Scientist: How can a nanobody satisfy a site that mixes acidic side chains, arginines and greasy patches, where burying a polar group without a partner is costly? The target is D-alanyl-D-alanine dipeptidase from Pseudomonadota.

Target sequence: MTEPIRSTARLVPITRDSHGVDIDLVYASDRNLTGKPIYKRAHCLLLEPAEAALRTAVGIARESGLTLRIFDAYRPPQAQQVLWDFLPDPTYIADLTRGSNHSRGAAIDLTLVDASGAELDMGTGFDAMTVESWHFHPGLPQHVQRNRLMLLGIMHAAGFTHIPSEWWHYELPGARALPLIDNADSGPWQLM

Starting nanobody: QVQLVESGGGLVQAGGSLRLSCAASRSISNIHVMGWYRQAPGKQRELVADIDISGDTLYADSVKGRFTIARDNAKNTAYLQMNSLKPEDTAVYYCNAEVSASLGIDLWGQGTQVTVSS

Structure prediction before any mutation:
Amino acid sequence: MTEPIRSTARLVPITRDSHGVDIDLVYASDRNLTGKPIYKRAHCLLLEPAEAALRTAVGIARESGLTLRIFDAYRPPQAQQVLWDFLPDPTYIADLTRGSNHSRGAAIDLTLVDASGAELDMGTGFDAMTVESWHFHPGLPQHVQRNRLMLLGIMHAAGFTHIPSEWWHYELPGARALPLIDNADSGPWQLM
Amino acid sequence: QVQLVESGGGLVQAGGSLRLSCAASRSISNIHVMGWYRQAPGKQRELVADIDISGDTLYADSVKGRFTIARDNAKNTAYLQMNSLKPEDTAVYYCNAEVSASLGIDLWGQGTQVTVSS
């Protein structure tokens, strides 16, 4: 007799007051590729293990006088479909069969902010899909390399992992094995 | 444009082996995740195996112990060694590569047929 696999992890809200982070959910604004807000409600959510790792990252960043600014976290699969509808190149396909680790509550997009409230120069903007956004790209100015290394060190020390092509994106180890979380399953914090 | 090209499919008897290859064309280096999905007639496409740039792997339960995924990062190539093949492994096998984690964008190959005869 086979018992069903249960997901015991749940999404936890992240706020400026509860976690000591800045929150600028880009997809809740018009500053995304669609030109219009995608999220109807600006809730920042992470699975419990990712939320715990974020608290560690906040503590590490604070020791260097830095604040984390979050651009995206949990993204419902419904919102992922909206992004797909605006892809500029039809040969690149958002295939929901695989889905995004953001829709598993296990990925976070972020940057660093200094004591003056200014974002550190990371060389490219969030979601800039160019080779200059890749970690360790050899043509970046030295101060950009150092700023990216600070974020990398903070997030890795907290238990996240990076991906090669996106300086802003971090995720839990093993995220790909987690189930997608439907918008309806985010409890009282539904973004759509 | 970047393309994924699969090879190595074919007809094989149950208990036999095949090795699939997937090569990404130029201009994509540091591909984070490469993998294989399969689709049998009348069924949805399902994950078979994937591997990230650090070598971390994920397998479907139905293929664990029989299939092995590997990659050659210098060649942007993924390999799927399929041993102890069963008739239920019959499907079109598609290569997949992650282009953007943030936007959820992938590349997919055209597919290669694997047929396992009883």

Colleague: All structures and outcomes here are computational predictions, not assay results. Numbering runs sequentially along each chain, without an antibody scheme. The binder's CDR3 reaches among the target's R75, D109, D127 and E166, while CDR2 aspartates pair with target R176.

Scientist: What does L58->F + S102->T do to the binder?

Colleague: It is computed to be strongly unfavorable. L58 in CDR2 rests against target R176 and A177, and S102 in CDR3 hydrogen-bonds to target D109, D127 and W168. The variant has no reliable pose, so its contacts are unknown. Threonine's extra methyl may crowd that polar pocket, but either substitution could be responsible.

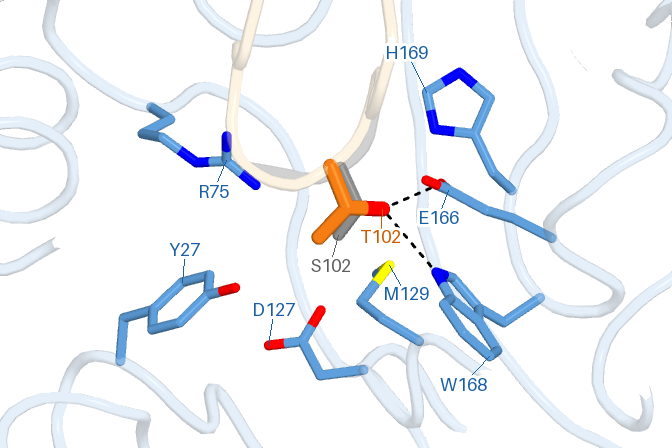
S102->T near target R75, D127 and W168, with the old side chain gray, the new one orange and target residues blue. In every panel, a dashed line is a polar contact in that particular model; a bond that most other predictions lack is treated as absent in the text.

Scientist: And S102->Y + G104->Y, both in CDR3?

Colleague: That pair is computed to be strongly unfavorable. Y102 trades serine's hydrogen bonds for packing against target L33, L83, D127 and M129. Y104 bonds to target E166, whereas glycine only grazes the target. The pose shifts, suggesting that the loop cannot fit both rings in its original position.

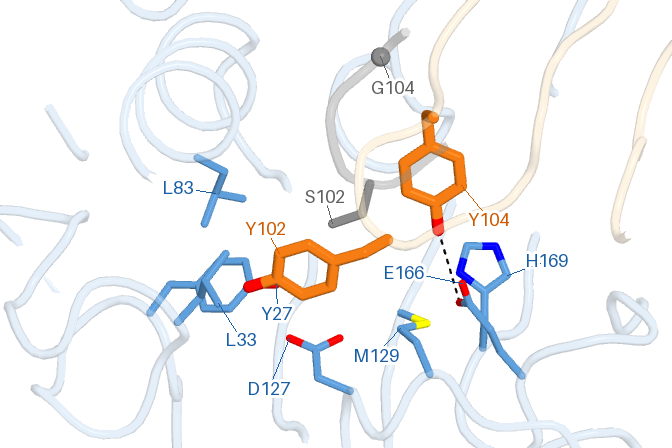
S102->Y + G104->Y near target L33, D127 and E166, with the old binder laid onto the new pose.

Scientist: What about V33->Y in CDR1?

Colleague: This step is computed to be favorable, and the variant becomes the parent sequence. Valine contacts only target R176. Tyrosine keeps that contact and reaches target E171, packing against it and forming a hydrogen bond. Giving that carboxylate a donor plausibly outweighs the loss of two packing contacts elsewhere.

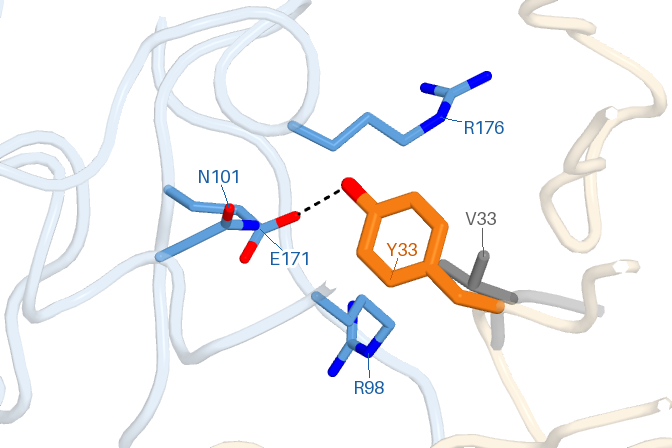
V33->Y beside target E171 and R176.

Scientist: On that parent, how does D56->E + S102->Y fare?

Colleague: The result is computed to be strongly unfavorable. D56 in CDR2 has a salt bridge and a backbone hydrogen bond to target R176; the longer glutamate loses both. Y102 again gives up serine's bonds, and the pose moves. Two polar anchors disappear together, so their costs cannot be separated.

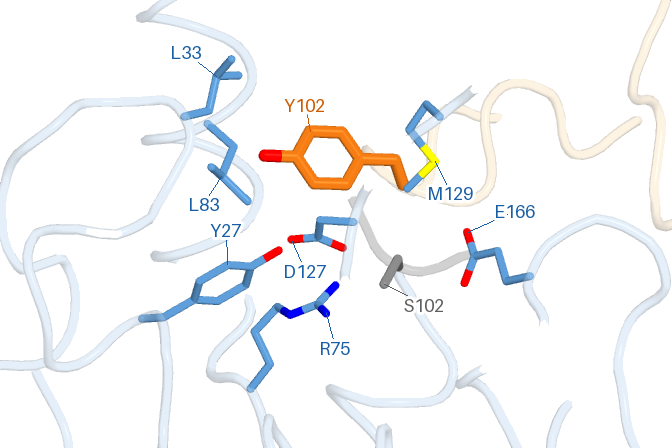
S102->Y among target L33, D127 and M129.

Scientist: What happens with G104->E + L107->F in CDR3?

Colleague: Together they are computed to be highly unfavorable. Glycine's backbone bond to target W84 gives way to glutamate's bonds with target S100. F107 retains leucine's contact with target Y92 but not T91. Binder S102 also loses its bond to target D127, hinting at a disturbed loop.

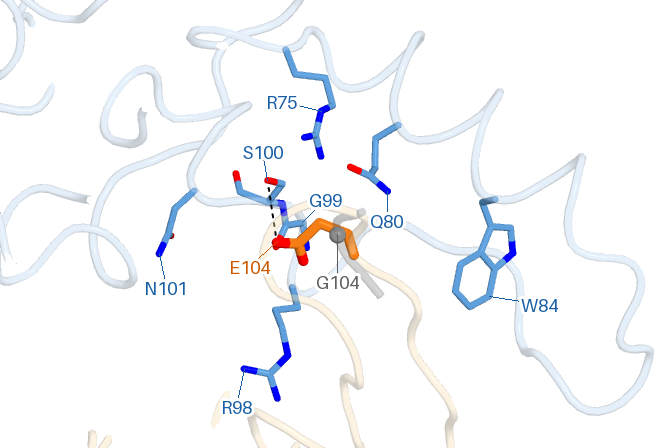
G104->E near target Q80, W84 and S100.

Scientist: And E98->A + S102->H?

Colleague: This combination is computed to be strongly unfavorable. Alanine removes a CDR3 salt bridge to target R98. Histidine bonds to target Y27, R75 and D127, but lacks serine's bonds to D109, E166 and W168. The lost charge pair, the larger ring or both may be at fault.

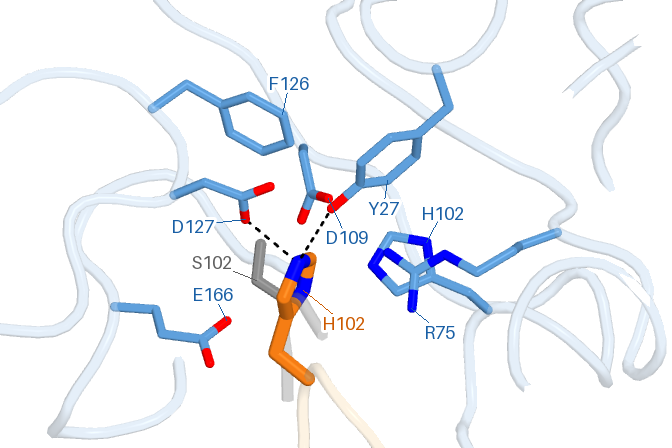
S102->H among target Y27, R75, D109 and D127.

Scientist: What does Y33->F do?

Colleague: Removing that hydroxyl is computed to be strongly unfavorable. Phenylalanine still lies against target R176 but loses both the hydrogen bond and the packing with E171. Because this substitution comes alone, it suggests that tyrosine's benefit depends on its hydroxyl, and that a ring is not enough.

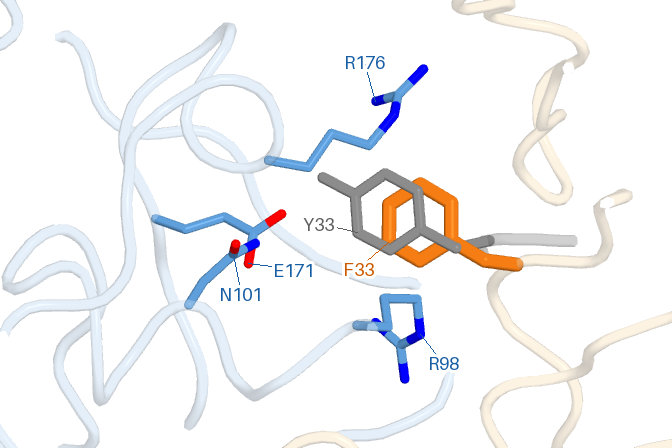
Y33->F beside target E171 and R176.

Scientist: How about G104->A + I105->T?

Colleague: They are computed to be unfavorable. Alanine keeps the backbone bond to target W84 and adds packing. I105 spans target L87 and Y92, whereas threonine reaches only L87. A smaller, polar side chain probably suits that hydrophobic patch less, though alanine may also restrict the loop.

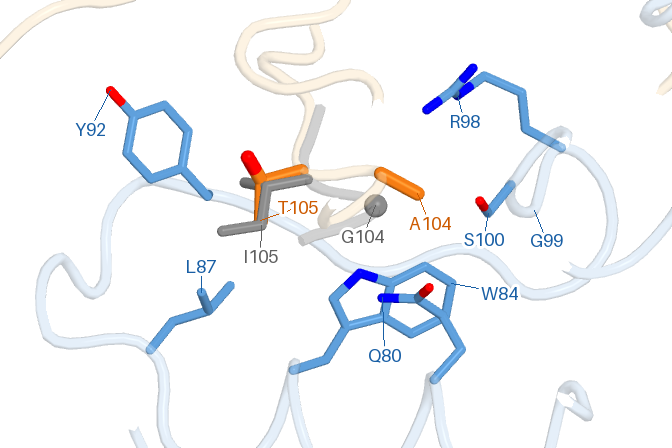
G104->A + I105->T near target W84, L87 and Y92.

Scientist: And L103->Y, also in CDR3?

Colleague: This one is computed to be unfavorable. Tyrosine preserves leucine's contact with target L33 and backbone bond to Q80, and adds packing on L87, D127 and M129. However, the binder's neighboring S102 loses its bond to target D109 and its packing on W168. The extra bulk may unsettle that serine.

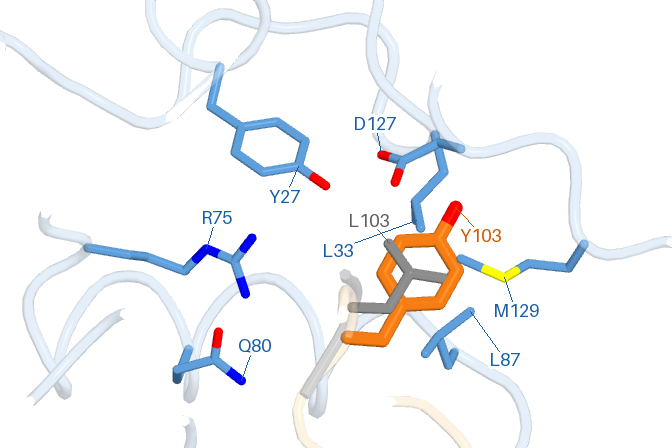
L103->Y among target L33, L87, D127 and M129.

Scientist: What comes of A101->L?

Colleague: The substitution is computed to be strongly unfavorable. Alanine sits against target H169 and bonds through its backbone to E166. Leucine does neither and merely brushes target M129, while binder S100 also loses its bond to E166. There seems to be too little room for leucine at this point in CDR3.

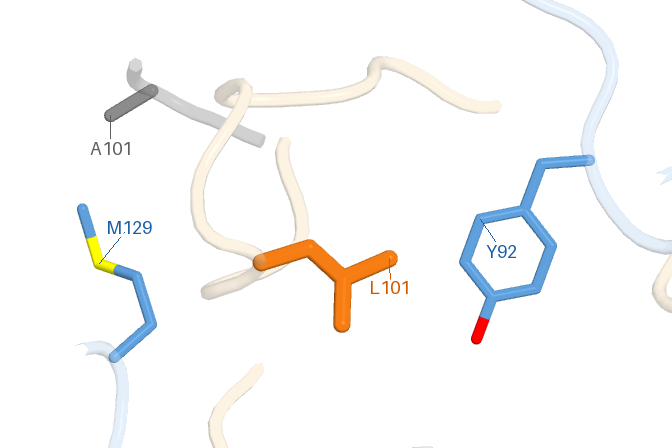
A101->L near target Y92 and M129, with the old binder laid onto the new pose.

Scientist: What about N30->L + Y33->E in CDR1?

Colleague: The pair is computed to be highly unfavorable. Leucine adds target M129 to asparagine's contact with W134. Glutamate forms salt bridges with target R98 and R176, but puts a negative charge beside E171, where tyrosine supplies a hydrogen bond. Repulsion is a plausible cause, although leucine's share is unknown.

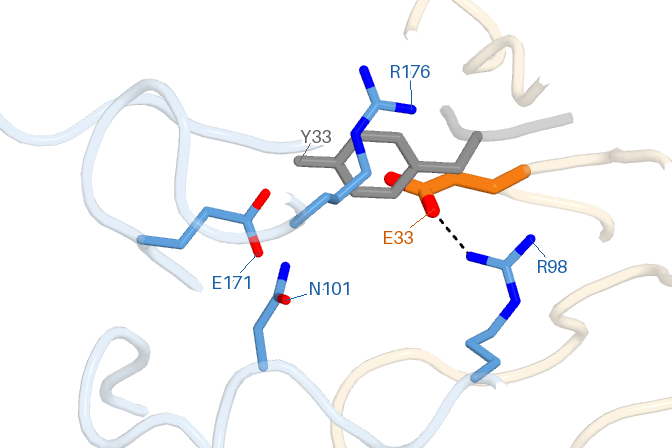
Y33->E among target R98, E171 and R176.

Scientist: And N30->W + L107->V?

Colleague: This step is computed to be favorable, and both substitutions join Y33 in the parent sequence. Asparagine touches target W134, while tryptophan covers both W134 and P164. Valine stays on target Y92 and gives up T91. A broad ring suits aromatic and proline surfaces, but neither substitution is isolated, so the credit belongs to the pair.

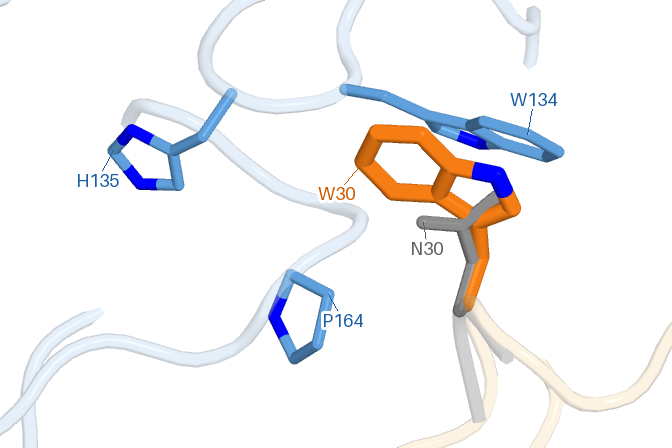
N30->W near target W134, H135 and P164.

Scientist: How does Y33->K fare on that parent?

Colleague: It is computed to be strongly unfavorable. No trustworthy pose emerges to compare with tyrosine's contacts at target E171 and R176. Lysine might complement the glutamate yet be repelled by the arginine, but that is only an inference.

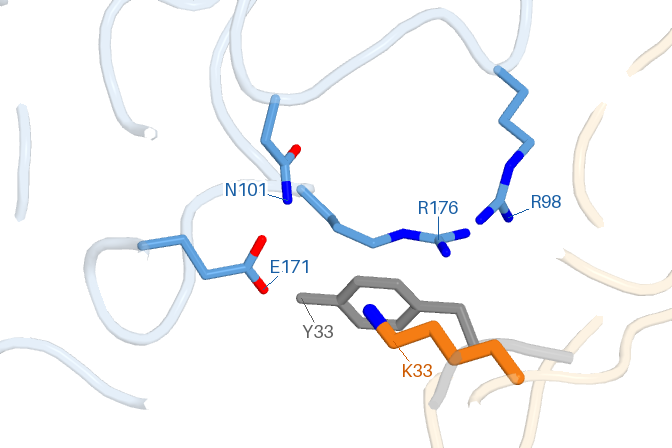
Y33->K near target E171 and R176.

Scientist: What do S100->L + A101->G do in CDR3?

Colleague: These are computed to be strongly unfavorable. Binder S100 bonds to target E166 and packs on M129, whereas leucine finds no lasting partner. Glycine loses alanine's backbone bond to E166 and its contact with target H169. Losing both bonds to that glutamate probably loosens the loop.

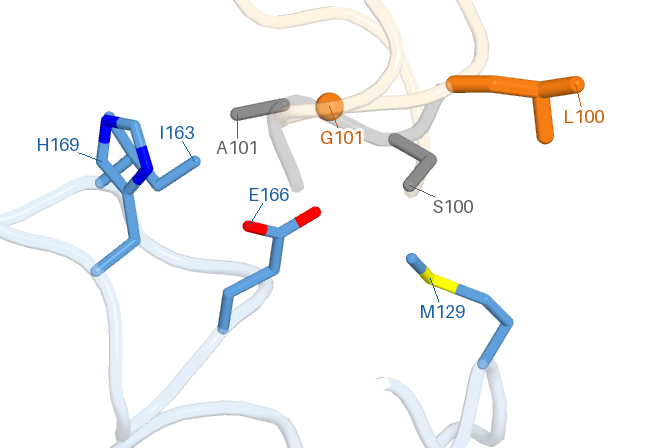
S100->L + A101->G near target M129, E166 and H169.

Scientist: And H32->R in CDR1?

Colleague: Arginine there is computed to be highly unfavorable. Histidine nestles against target I163 and P164; arginine keeps I163, leaves P164 and forms a salt bridge with target E171. Binder D106 also loses its packing on target R98. These contacts do not readily explain so large a penalty.

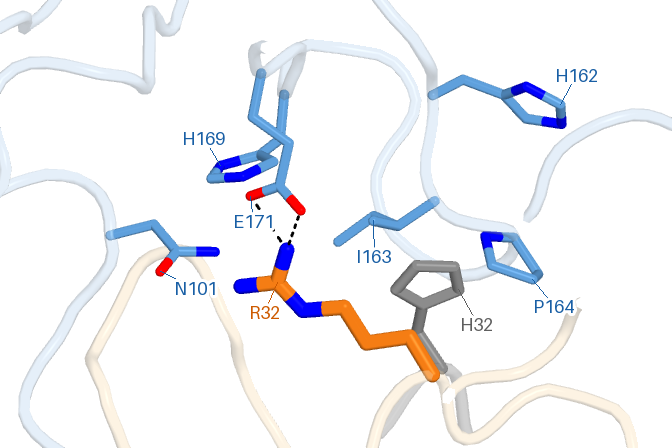
H32->R near target I163, P164 and E171.

Scientist: What about I105->M?

Colleague: It is computed to be about neutral, so the parent sequence stays. Methionine covers target L87 and Y92 just as isoleucine does, suggesting that the patch accepts either hydrophobic shape. A new bond from binder Y33 to target N101 brings no clear gain.

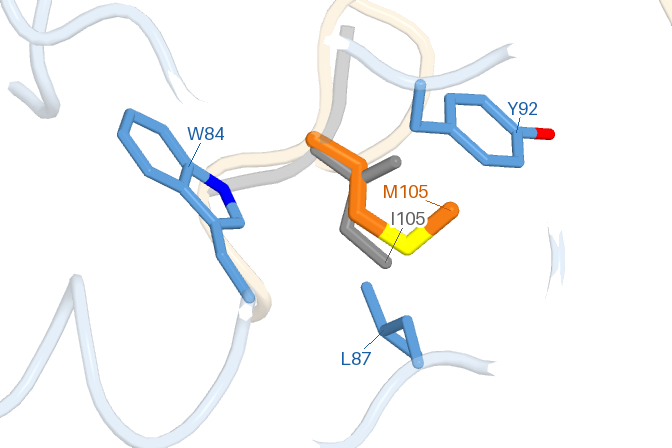
I105->M near target W84, L87 and Y92.

Scientist: Which design comes out best overall?

Colleague: The one carrying N30->W + V33->Y + L107->V. It is computed to be far more favorable than the start, with a confidently predicted interface.

Final nanobody: QVQLVESGGGLVQAGGSLRLSCAASRSISWIHYMGWYRQAPGKQRELVADIDISGDTLYADSVKGRFTIARDNAKNTAYLQMNSLKPEDTAVYYCNAEVSASLGIDVWGQGTQVTVSS

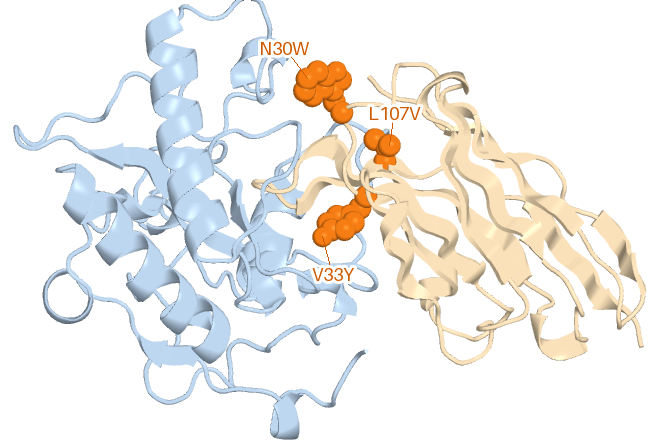
The final complex, with the target pale blue, the binder pale orange and side chains that differ from the start as orange spheres.

Scientist: So what does this target want from a binder?

Colleague: The predictions favor a compact CDR3: serine at 100 and alanine at 101 engaging target E166, serine at 102 in the polar pocket, leucine at 103 and glycine at 104. Every variant enlarging one of these fares worse, though only 101 and 103 change alone. Binder position 105 suits a hydrophobic side chain against target L87 and Y92.

In CDR1 they favor tyrosine at 33, bridging target E171 and R176, histidine over arginine at 32, and tryptophan at 30 together with valine at 107 in CDR3. The modelled interface also retains binder D50, D52 and D56 around target R176, and binder E98 and D106 at target R98. The predictions argue against removing the hydroxyl or placing a charge at binder position 33, and against trading CDR3's hydrogen bonds for extra bulk.